# A minibinder against a thioredoxin domain-containing protein

The starting design is a helical minibinder of 90 residues. It lies across helices and neighbouring loops of its target, a thioredoxin domain-containing protein from unclassified Ignavibacteria.

Target sequence: MLSLTIIFSYAPGCGSPFTKNEKINASFNLINQDSSEVIFPDDFNHKVIVIGFIYTNCPDICPLTVHNMKLIQEKMKKEQKGGVEFVALSFDPERDKPYILKQYAGIREINLSNFNFLTGKKTEIDSLLNIMHVYAFPDDTTTGPGGEEFYYMTHTDRITLIDKEGKIREDYSGSHADLDKLLNDIISLL

Starting binder: MKFLKKLLKSKRIREKLKKIIKRLKKLDPIPAFNFLSSREDLKLELGFSEEDSKKLAREFREENKEKIRKDPEAIRKILKDLEKDVERYR

Co-folded model of the target and the binder:
């Protein structure tokens, strides 16, 4: 009985192009590239959030995800549209310290005025990833002579759109996002 | 770096590498190594073709990964040598 109602309300909001309407009911204490505390999603209240998931040792997919987010940011600035926050959440805080994230953003010429690269305690990050249904785990691990682990990670390739009320509205491929659709969807939520 | 030397014949590529090397020299060693080992970064930030980016990133990583693993600071000399190679072609 109840599942029939859920199935038929699966396109949230009558006439909505979005497939999701899932509220984030928790707050996460994170740290950005400038070592400043960020409470996610609370510090971006009243903004549309475009969030991607990265680690700096990612050879191919993460640079493309970040680049796609940068292109959207540039397009919105060119069209003089505000009210959006871009977030790149690291799921590898052991290696991705704030200064590393700042270097990562800097070499890619990311405008950090409304773009935060987030790291923090692994427990906080893992809790947020779980709520967002994002997974990441070590893969292809190699140990160097000094005992350091040299590893890649298998992870969800995703950009997620969160509306101004903190509700998850849509997921996109991080590396292969339809940028026109993503841009139009952001604007529709402003 | 055999494939890199082939690419250095292009003035456009030399100019892009010259600019990025200056910026990479200011990074911590592992981030700098990772940038040049990334096919997508070479394509997106330097404008190399998909094929050139793939070959250069693989060549750079494979020739240097063990050296960098043993001594990350080795990237400093690698970048300095790369800078000299770029300057030779003007």
């Amino acid at each position: 009985m109840l599942s029939l109602t859920i199935i038929f309300s699966y396109a949230p909001g009558c006439g909505s192009p979005f497939t999701k309407n899932e509220k984030i009911n928790a707050s996460f204490n994170l740290i950005n590239q400038d070592s400043s505390e960020v409470i996610f999603p609370d510090d971006f209240n009243h903004k549309v959030i475009v969030i991607g998931f990265i680690y700096t040792n990612c050879p191919d997919i993460c640079p493309l995800t970040v680049h796609n987010m940068k292109l959207i940011q540039e397009k919105m600035k060119k069209e003089q549209k505000g009210g959006v926050e871009f977030v790149a959440l690291s799921f590898d805080p052991e290696r991705d310290k704030p200064y590393i994230l700042k270097q990562y953003a800097g070499i890619r010429e990311i405008n950090l005025s409304n773009f935060n690269f987030l790291t923090g305690k692994k427990t906080e990050i893992d809790s947020l990833l779980n709520i967002m249904h994002v997974y990441a785990f070590p893969d292809d691990t190699t140990t160097g002579p000094g005992g350091e682990e040299f590893y890649y990670m298998t992870h969800t390739d995703r950009i997620t759109l969160i509306d101004k009320e903190g509700k998850i509205r849509e997921d996109y491929s991080g590396s292969h996002a339809d940028l026109d659709k993503l841009l139009n969807d952001i604007i529709s939520l402003l | 770096m055999k494939f890199l030397k082939k690419l250095l014949k292009s003035k456009r590529i030399r100019e892009k590498l010259k600019k990025i090397i200056k910026r990479l020299k200011k990074l911590d060693p592992i981030p700098a190594f990772n940038f040049l080992s990334s096919r997508e970064d070479l394509k997106l930030e330097l404008g190399f073709s998909e094929e050139d980016s793939k070959k250069l990133a693989r060549e750079f990583r494979e020739e240097n990964k063990e050296k960098i693993r043993k001594d990350p600071e080795a990237i400093r000399k690698i970048l300095k040598d790369l800078e000299k190679d770029v300057e030779r072609y003007r």

All structures and binding outcomes here come from computation, and none has been measured.

The binder's Ile20, Arg23, Leu24, Leu27 and Phe35 gather around the target's Ile107, while its Asp28 and Pro31 rest on the target's Ile100. Further along, binder Asn34 and Ser38 hydrogen-bond to the target loop carrying Asn57 and Pro59. Binder Asp41 forms a salt bridge with target Arg108, and binder Leu44 lies against target His67.

Each mutant is made from, and compared with, the best design so far, called the parent. Edits always refer to the binder.

## Ile107 and the loop around Pro145

Problem. Indicate whether F35L together with R69K raises, lowers or preserves predicted binding.

Solution. The pair lowers it. In the parent, Phe35 on helix 3 lies against the target's Ile107, and Arg69 on helix 5 only grazes the target loop around Pro145. The mutant cannot be placed reliably on the target, so its contacts are unknown. Leucine offers less nonpolar surface than phenylalanine, and lysine fewer hydrogen-bond donors than arginine, but either edit could be responsible.

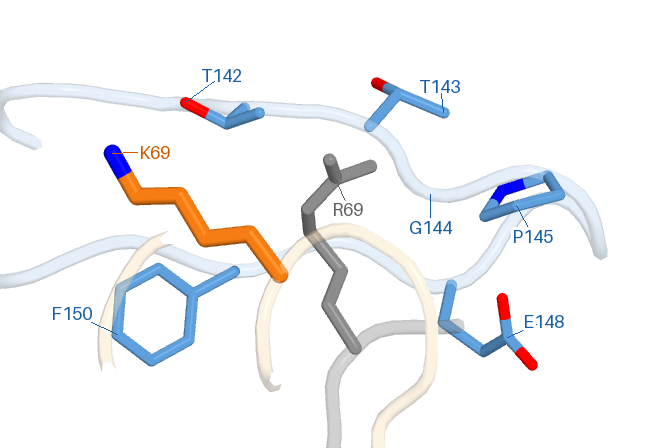
R69K near the target's Thr143, Pro145 and Glu148, with the old side chain gray, the new one orange and target residues blue. Dashes in these pictures mark polar contacts in a single prediction; the discussion ignores those that don't recur across predictions.

Problem. True or false: R69W alone would cost the binder some of its predicted binding.

Solution. True, binding is predicted to fall, and no dependable pose emerges. A bulky, rigid indole may suit the loop around the target's Glu148 less well than a flexible, charged arginine. The parent's faint contacts there do little to explain the loss.

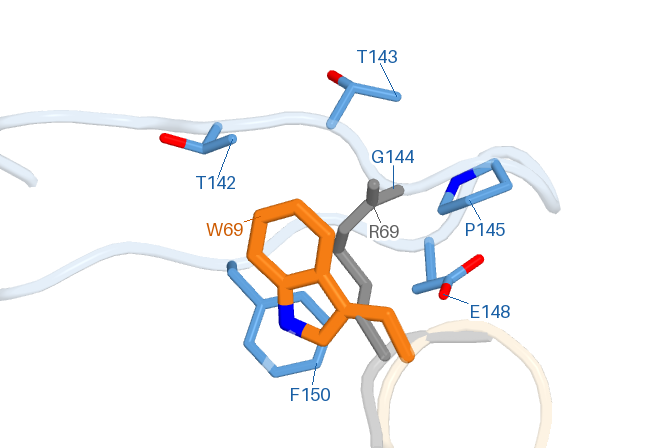
R69W beside the target's Thr143, Pro145, Glu148 and Phe150.

Problem. Does L27H do anything to binding at all?

Solution. Yes, it weakens predicted binding. Leu27, in the loop after helix 2, nestles against the target's Gln103 and Ile107. Histidine's polar ring is probably a poorer cover for isoleucine, although the mutant's placement is too uncertain to show this.

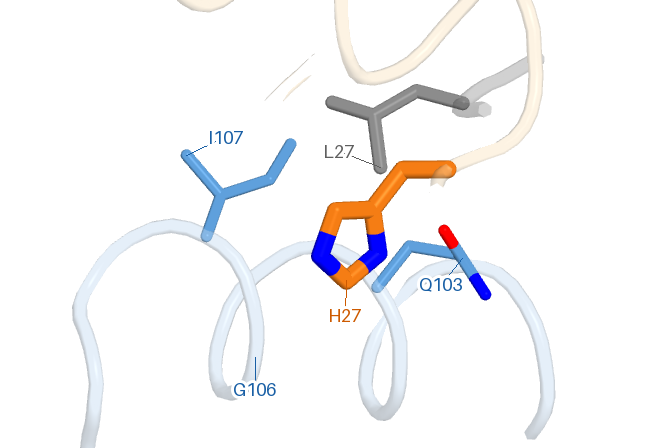
L27H with the target's Gln103, Gly106 and Ile107.

## From Pro59 to His67

Problem. Do S38L and R76K together raise, lower or preserve predicted binding?

Solution. They lower it, and leave the binding mode unresolved. Ser38, in the loop before helix 4, hydrogen-bonds to the backbone of the target's Pro59, which a leucine side chain cannot do. Arg76 on helix 6 has no lasting contact with the target. That makes S38L the likelier cause, though the edits are not tested separately.

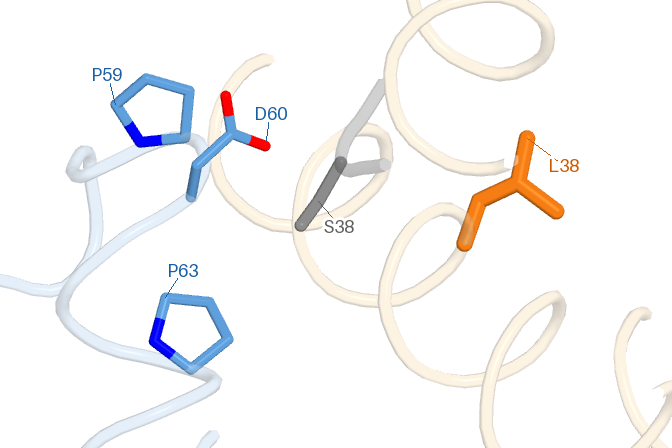
S38L near the target's Pro59, Asp60 and Pro63, with the mutant laid onto the parent's pose.

Problem. True or false: D41N would give up some binding.

Solution. True, the model expects weaker binding and settles on no clear pose. Asp41 on helix 4 touches the target's Pro63 and pairs with its Arg108. Asparagine has a similar shape but no charge, so losing the salt bridge may matter in this parent.

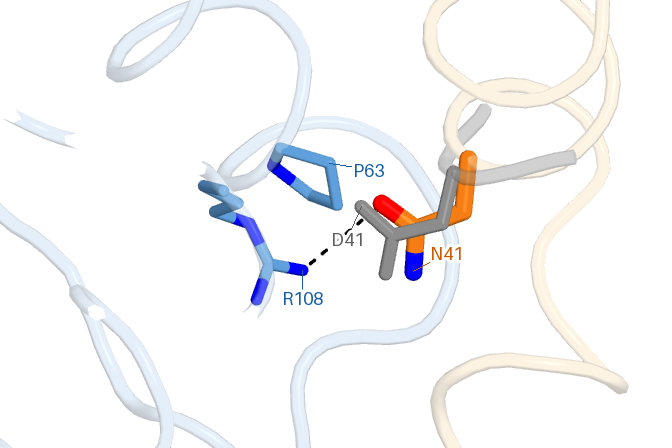
D41N with the target's Pro63 and Arg108.

Problem. Does L44P make any difference to binding?

Solution. Yes, modelled binding weakens, and the mutant's position is uncertain. Leu44 sits within helix 4, against the target's His67. Proline has less reach and no backbone amide hydrogen, so it plausibly both removes that packing and distorts the helix.

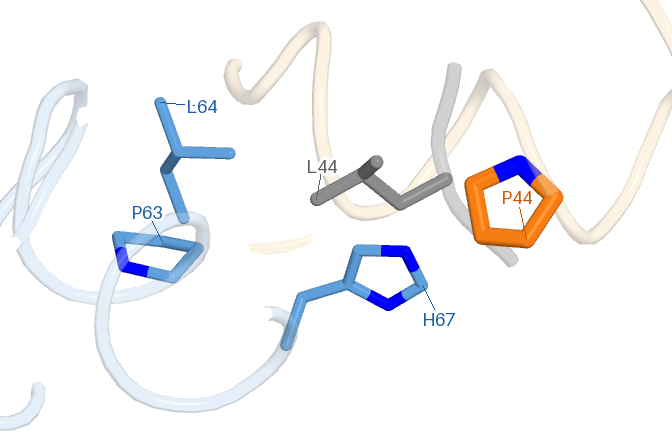
L44P with the target's Pro63, Leu64 and His67.

Problem. Indicate whether R39E raises, lowers or preserves predicted binding.

Solution. It raises it. Arg39, at the start of helix 4, only brushes the target's Asp60, and Glu39 makes no persistent contact. Elsewhere, the binder's Asn34 gains a hydrogen bond to the backbone of target Asn57, while its Pro31 and Glu40 lose their packing on target Ile100 and Asp60, respectively. These shifts do not readily explain the gain. The R39E mutant becomes the parent.

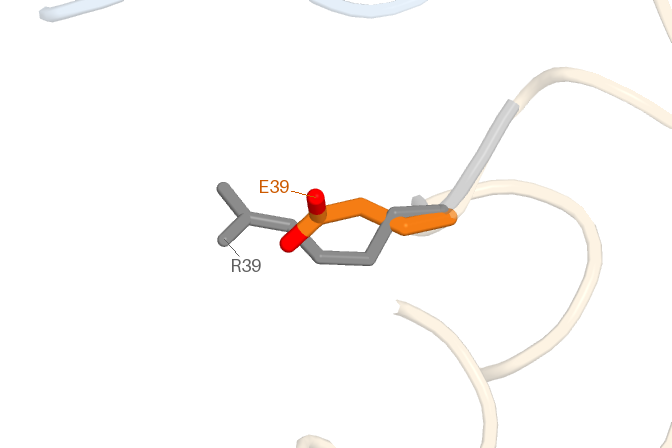
R39E, with the old binder laid onto the new pose and no target residue close enough to draw.

Problem. True or false: E39K combined with D41S would cost some binding.

Solution. False; the binder is predicted to gain. Lys39, like the glutamate before it, has no stable partner on the target. Ser41 replaces the salt bridge to the target's Arg108 with a hydrogen bond, so a negative charge is evidently not essential here. The binder's Pro31 and Glu40 recover their packing, and Asn34 gives up its new backbone bond. Credit cannot be divided between the edits, and both are carried forward.

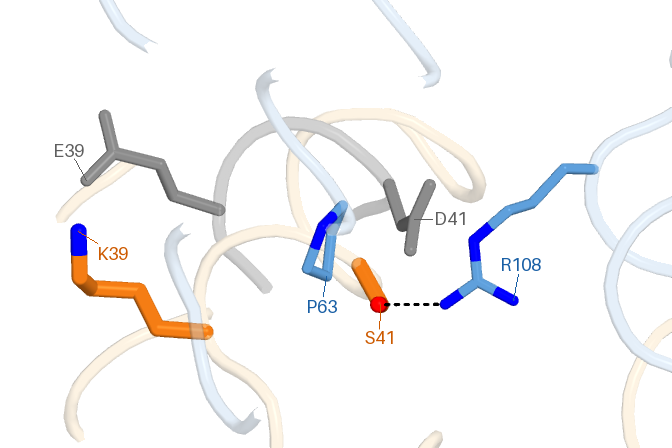
D41S and E39K, with the target's Pro63 and Arg108.

## Beside Ile100 and Gln103

Problem. Does P31T do anything to binding?

Solution. Yes, it greatly strengthens predicted binding. Pro31 on helix 3 rests on the target's Ile100, whereas Thr31 only skims Ile100 and Gln103. The new contacts appear elsewhere: binder Leu27 packs against target Ile107, and both Ser38 and the backbone of Lys39 hydrogen-bond to target Asp60. Binder Asp28 loses a hydrogen bond to Gln103. Replacing the rigid proline may let this stretch settle more comfortably on the target. Thr31 joins the parent.

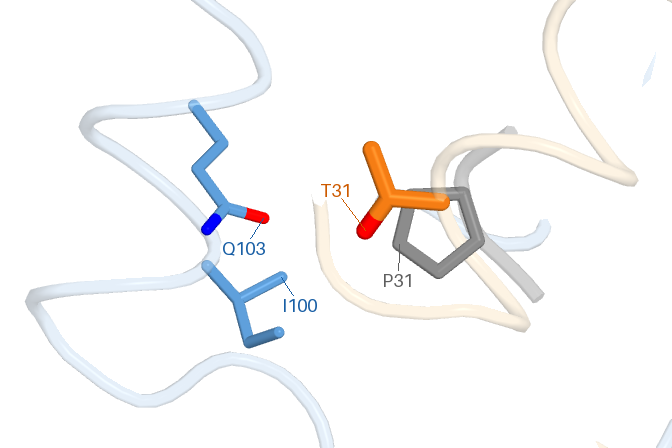
P31T with the target's Ile100 and Gln103.

Problem. In this new parent, does L27H raise, lower or preserve predicted binding?

Solution. It lowers it sharply. His27 still meets the target's Gln103 and Ile107, as leucine does, but its neighbours suffer. Binder Ile20 and Arg23 both come off Ile107, and Arg23 loses its salt bridge with target Glu109 while gaining packing on Gly106. Histidine has now fared worse in both backgrounds, which suggests that this cluster needs the shape and nonpolar character of leucine.

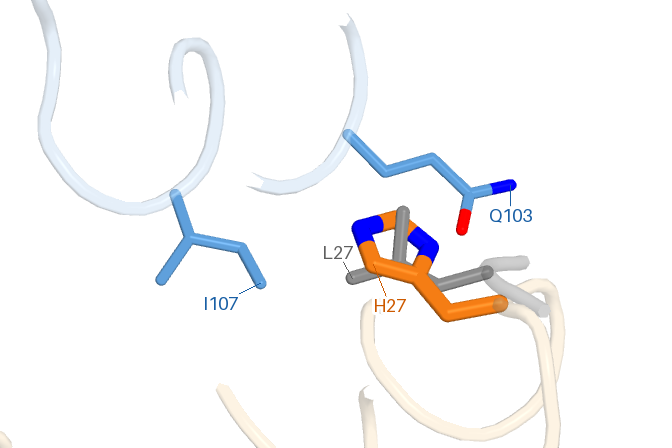
L27H against the target's Gln103 and Ile107.

## Asp60 and Arg108

Problem. True or false: K39N would cost the binder some binding.

Solution. True, and the predicted loss is large. Asn39 keeps the backbone hydrogen bond that Lys39 makes to the target's Asp60. The one contact lost is distant, between binder Leu27 and target Ile107. The local contacts do not account for so steep a drop.

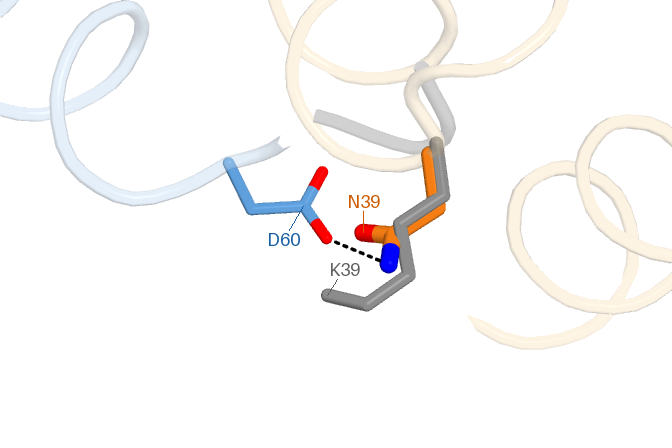
K39N beside the target's Asp60.

Problem. Does returning to glutamate, with K39E, affect binding?

Solution. Yes, it weakens computed binding. The backbone bond from position 39 to the target's Asp60 disappears, as does the bond from binder Ser38 to that residue. Repulsion between carboxylates could contribute. Charge cannot be the whole story, however, since neutral asparagine costs more, and glutamate outperforms arginine in the starting design.

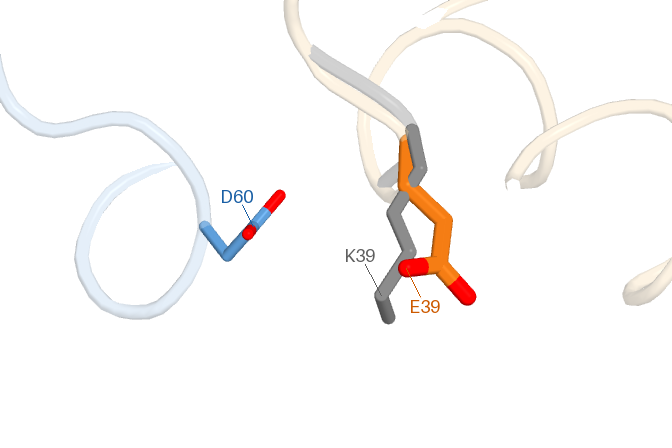
K39E beside the target's Asp60.

Problem. Indicate whether K39V together with R69F raises, lowers or preserves predicted binding.

Solution. The pair lowers it substantially. Val39 loses lysine's backbone bond and only grazes the target's Pro59 and Asp60, and binder Ser38 and Glu40 also lose hydrogen bonds to Asp60. Arg69, which in this parent lies on the target's Phe150, gives way to a phenylalanine resting on Gly144. A new hydrogen bond from binder Arg61 to target Tyr152 does not appear to compensate. Both sites change, so neither edit takes sole blame.

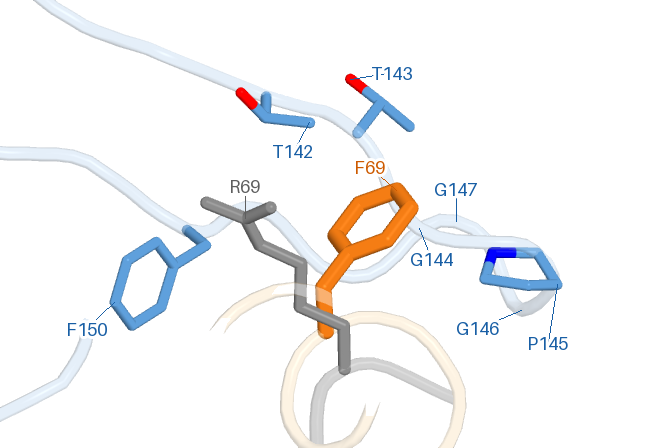
R69F with the target's Thr143, Gly144, Pro145 and Phe150.

Problem. True or false: S41Q would sacrifice some binding.

Solution. True, a great deal of predicted binding is lost. Gln41 retains serine's hydrogen bond to the target's Arg108 and adds packing on Pro63, so the contacts alone do not explain the result. A longer side chain may be awkward in this space. Both amides tried here, asparagine and glutamine, fall below their respective parents.

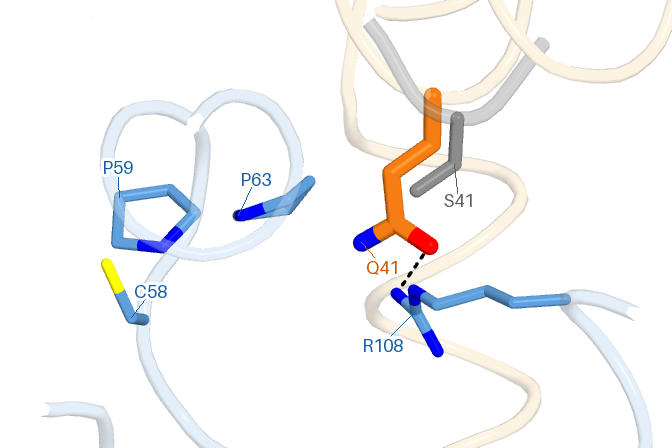
S41Q among the target's Cys58, Pro59, Pro63 and Arg108.

## The helix from Tyr99 to Ile107

Problem. Does I20T do anything to binding at all?

Solution. Yes, binding is expected to weaken. Ile20 on helix 2 leans on the target's Ile107, but the smaller, more polar threonine does not hold that contact. Binder Leu27 comes away from Ile107 too, suggesting that these nonpolar side chains support one another.

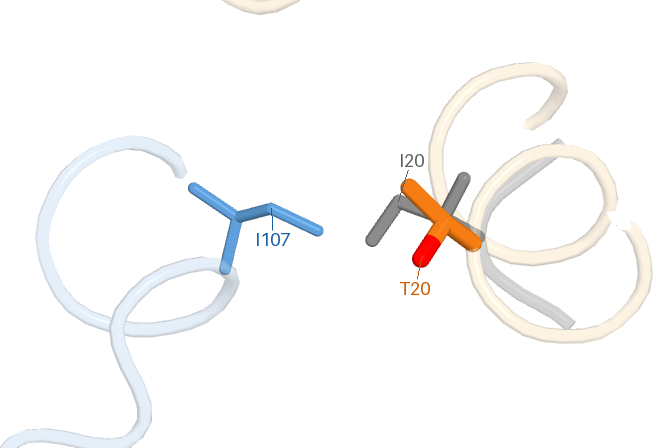
I20T near the target's Ile107.

Problem. Does D28Q raise, lower or preserve predicted binding?

Solution. It lowers it by a wide margin. Asp28, in the loop before helix 3, sits against the target's Ile100. Gln28 lies on Tyr99 and Gln103 instead, though the backbone hydrogen bond to Gln103 survives. Binder Ser38 also loses its bond to target Asp60. The longer, neutral side chain may shift how the binder sits.

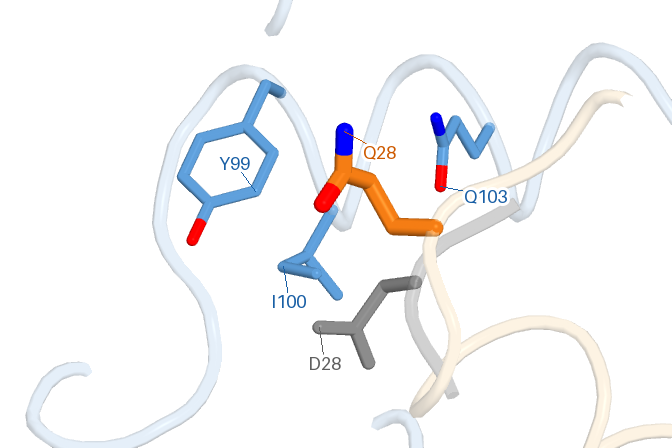
D28Q with the target's Tyr99, Ile100 and Gln103.

## What this target wants

The best design overall carries P31T, R39K and D41S. It is predicted to bind far better than the starting design, with a confidently modelled interface.

Final binder: MKFLKKLLKSKRIREKLKKIIKRLKKLDPITAFNFLSSKESLKLELGFSEEDSKKLAREFREENKEKIRKDPEAIRKILKDLEKDVERYR

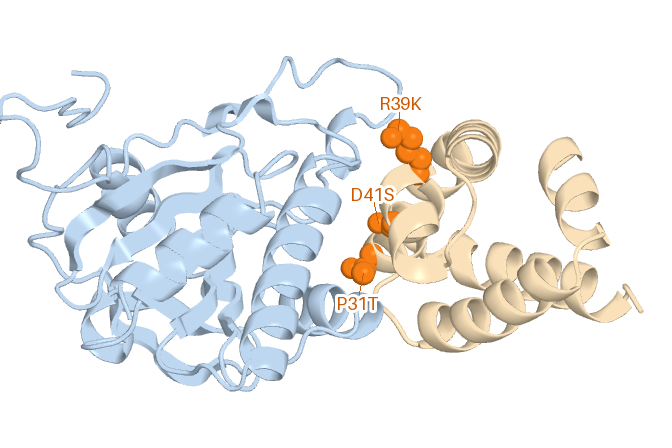
The final complex, with the target pale blue, the binder pale orange and side chains that differ from the start shown as orange spheres.

The predictions favor a nonpolar cover for the target's Ile107, supplied by binder Ile20, Leu24, Leu27 and Phe35, with Arg23 reaching to target Glu109. They prefer a short aspartate at binder position 28, against target Ile100, and threonine over proline at 31.

At the target's Asp60, the favored arrangement is hydrogen bonding from binder Ser38 and the backbones of Lys39 and Glu40. Lysine is preferred at 39 in the final background, although the modelled bond comes from its backbone. Small, polar Ser41 serves the target's Arg108, and Leu44 covers its Leu64 and His67. Binder Ile30, Phe33, Ile68 and Arg69 surround the target's Phe150, though only Arg69 among them is varied.

The predictions argue against polar replacements at binder positions 20 and 27, glutamine at 28, amides at 41, asparagine at 39 and proline at 44. Every mutant that replaces Arg69 also fares worse, though only tryptophan is tested alone. Keeping or adding a local contact is no guarantee of better predicted binding, so each edit is best judged across the whole interface.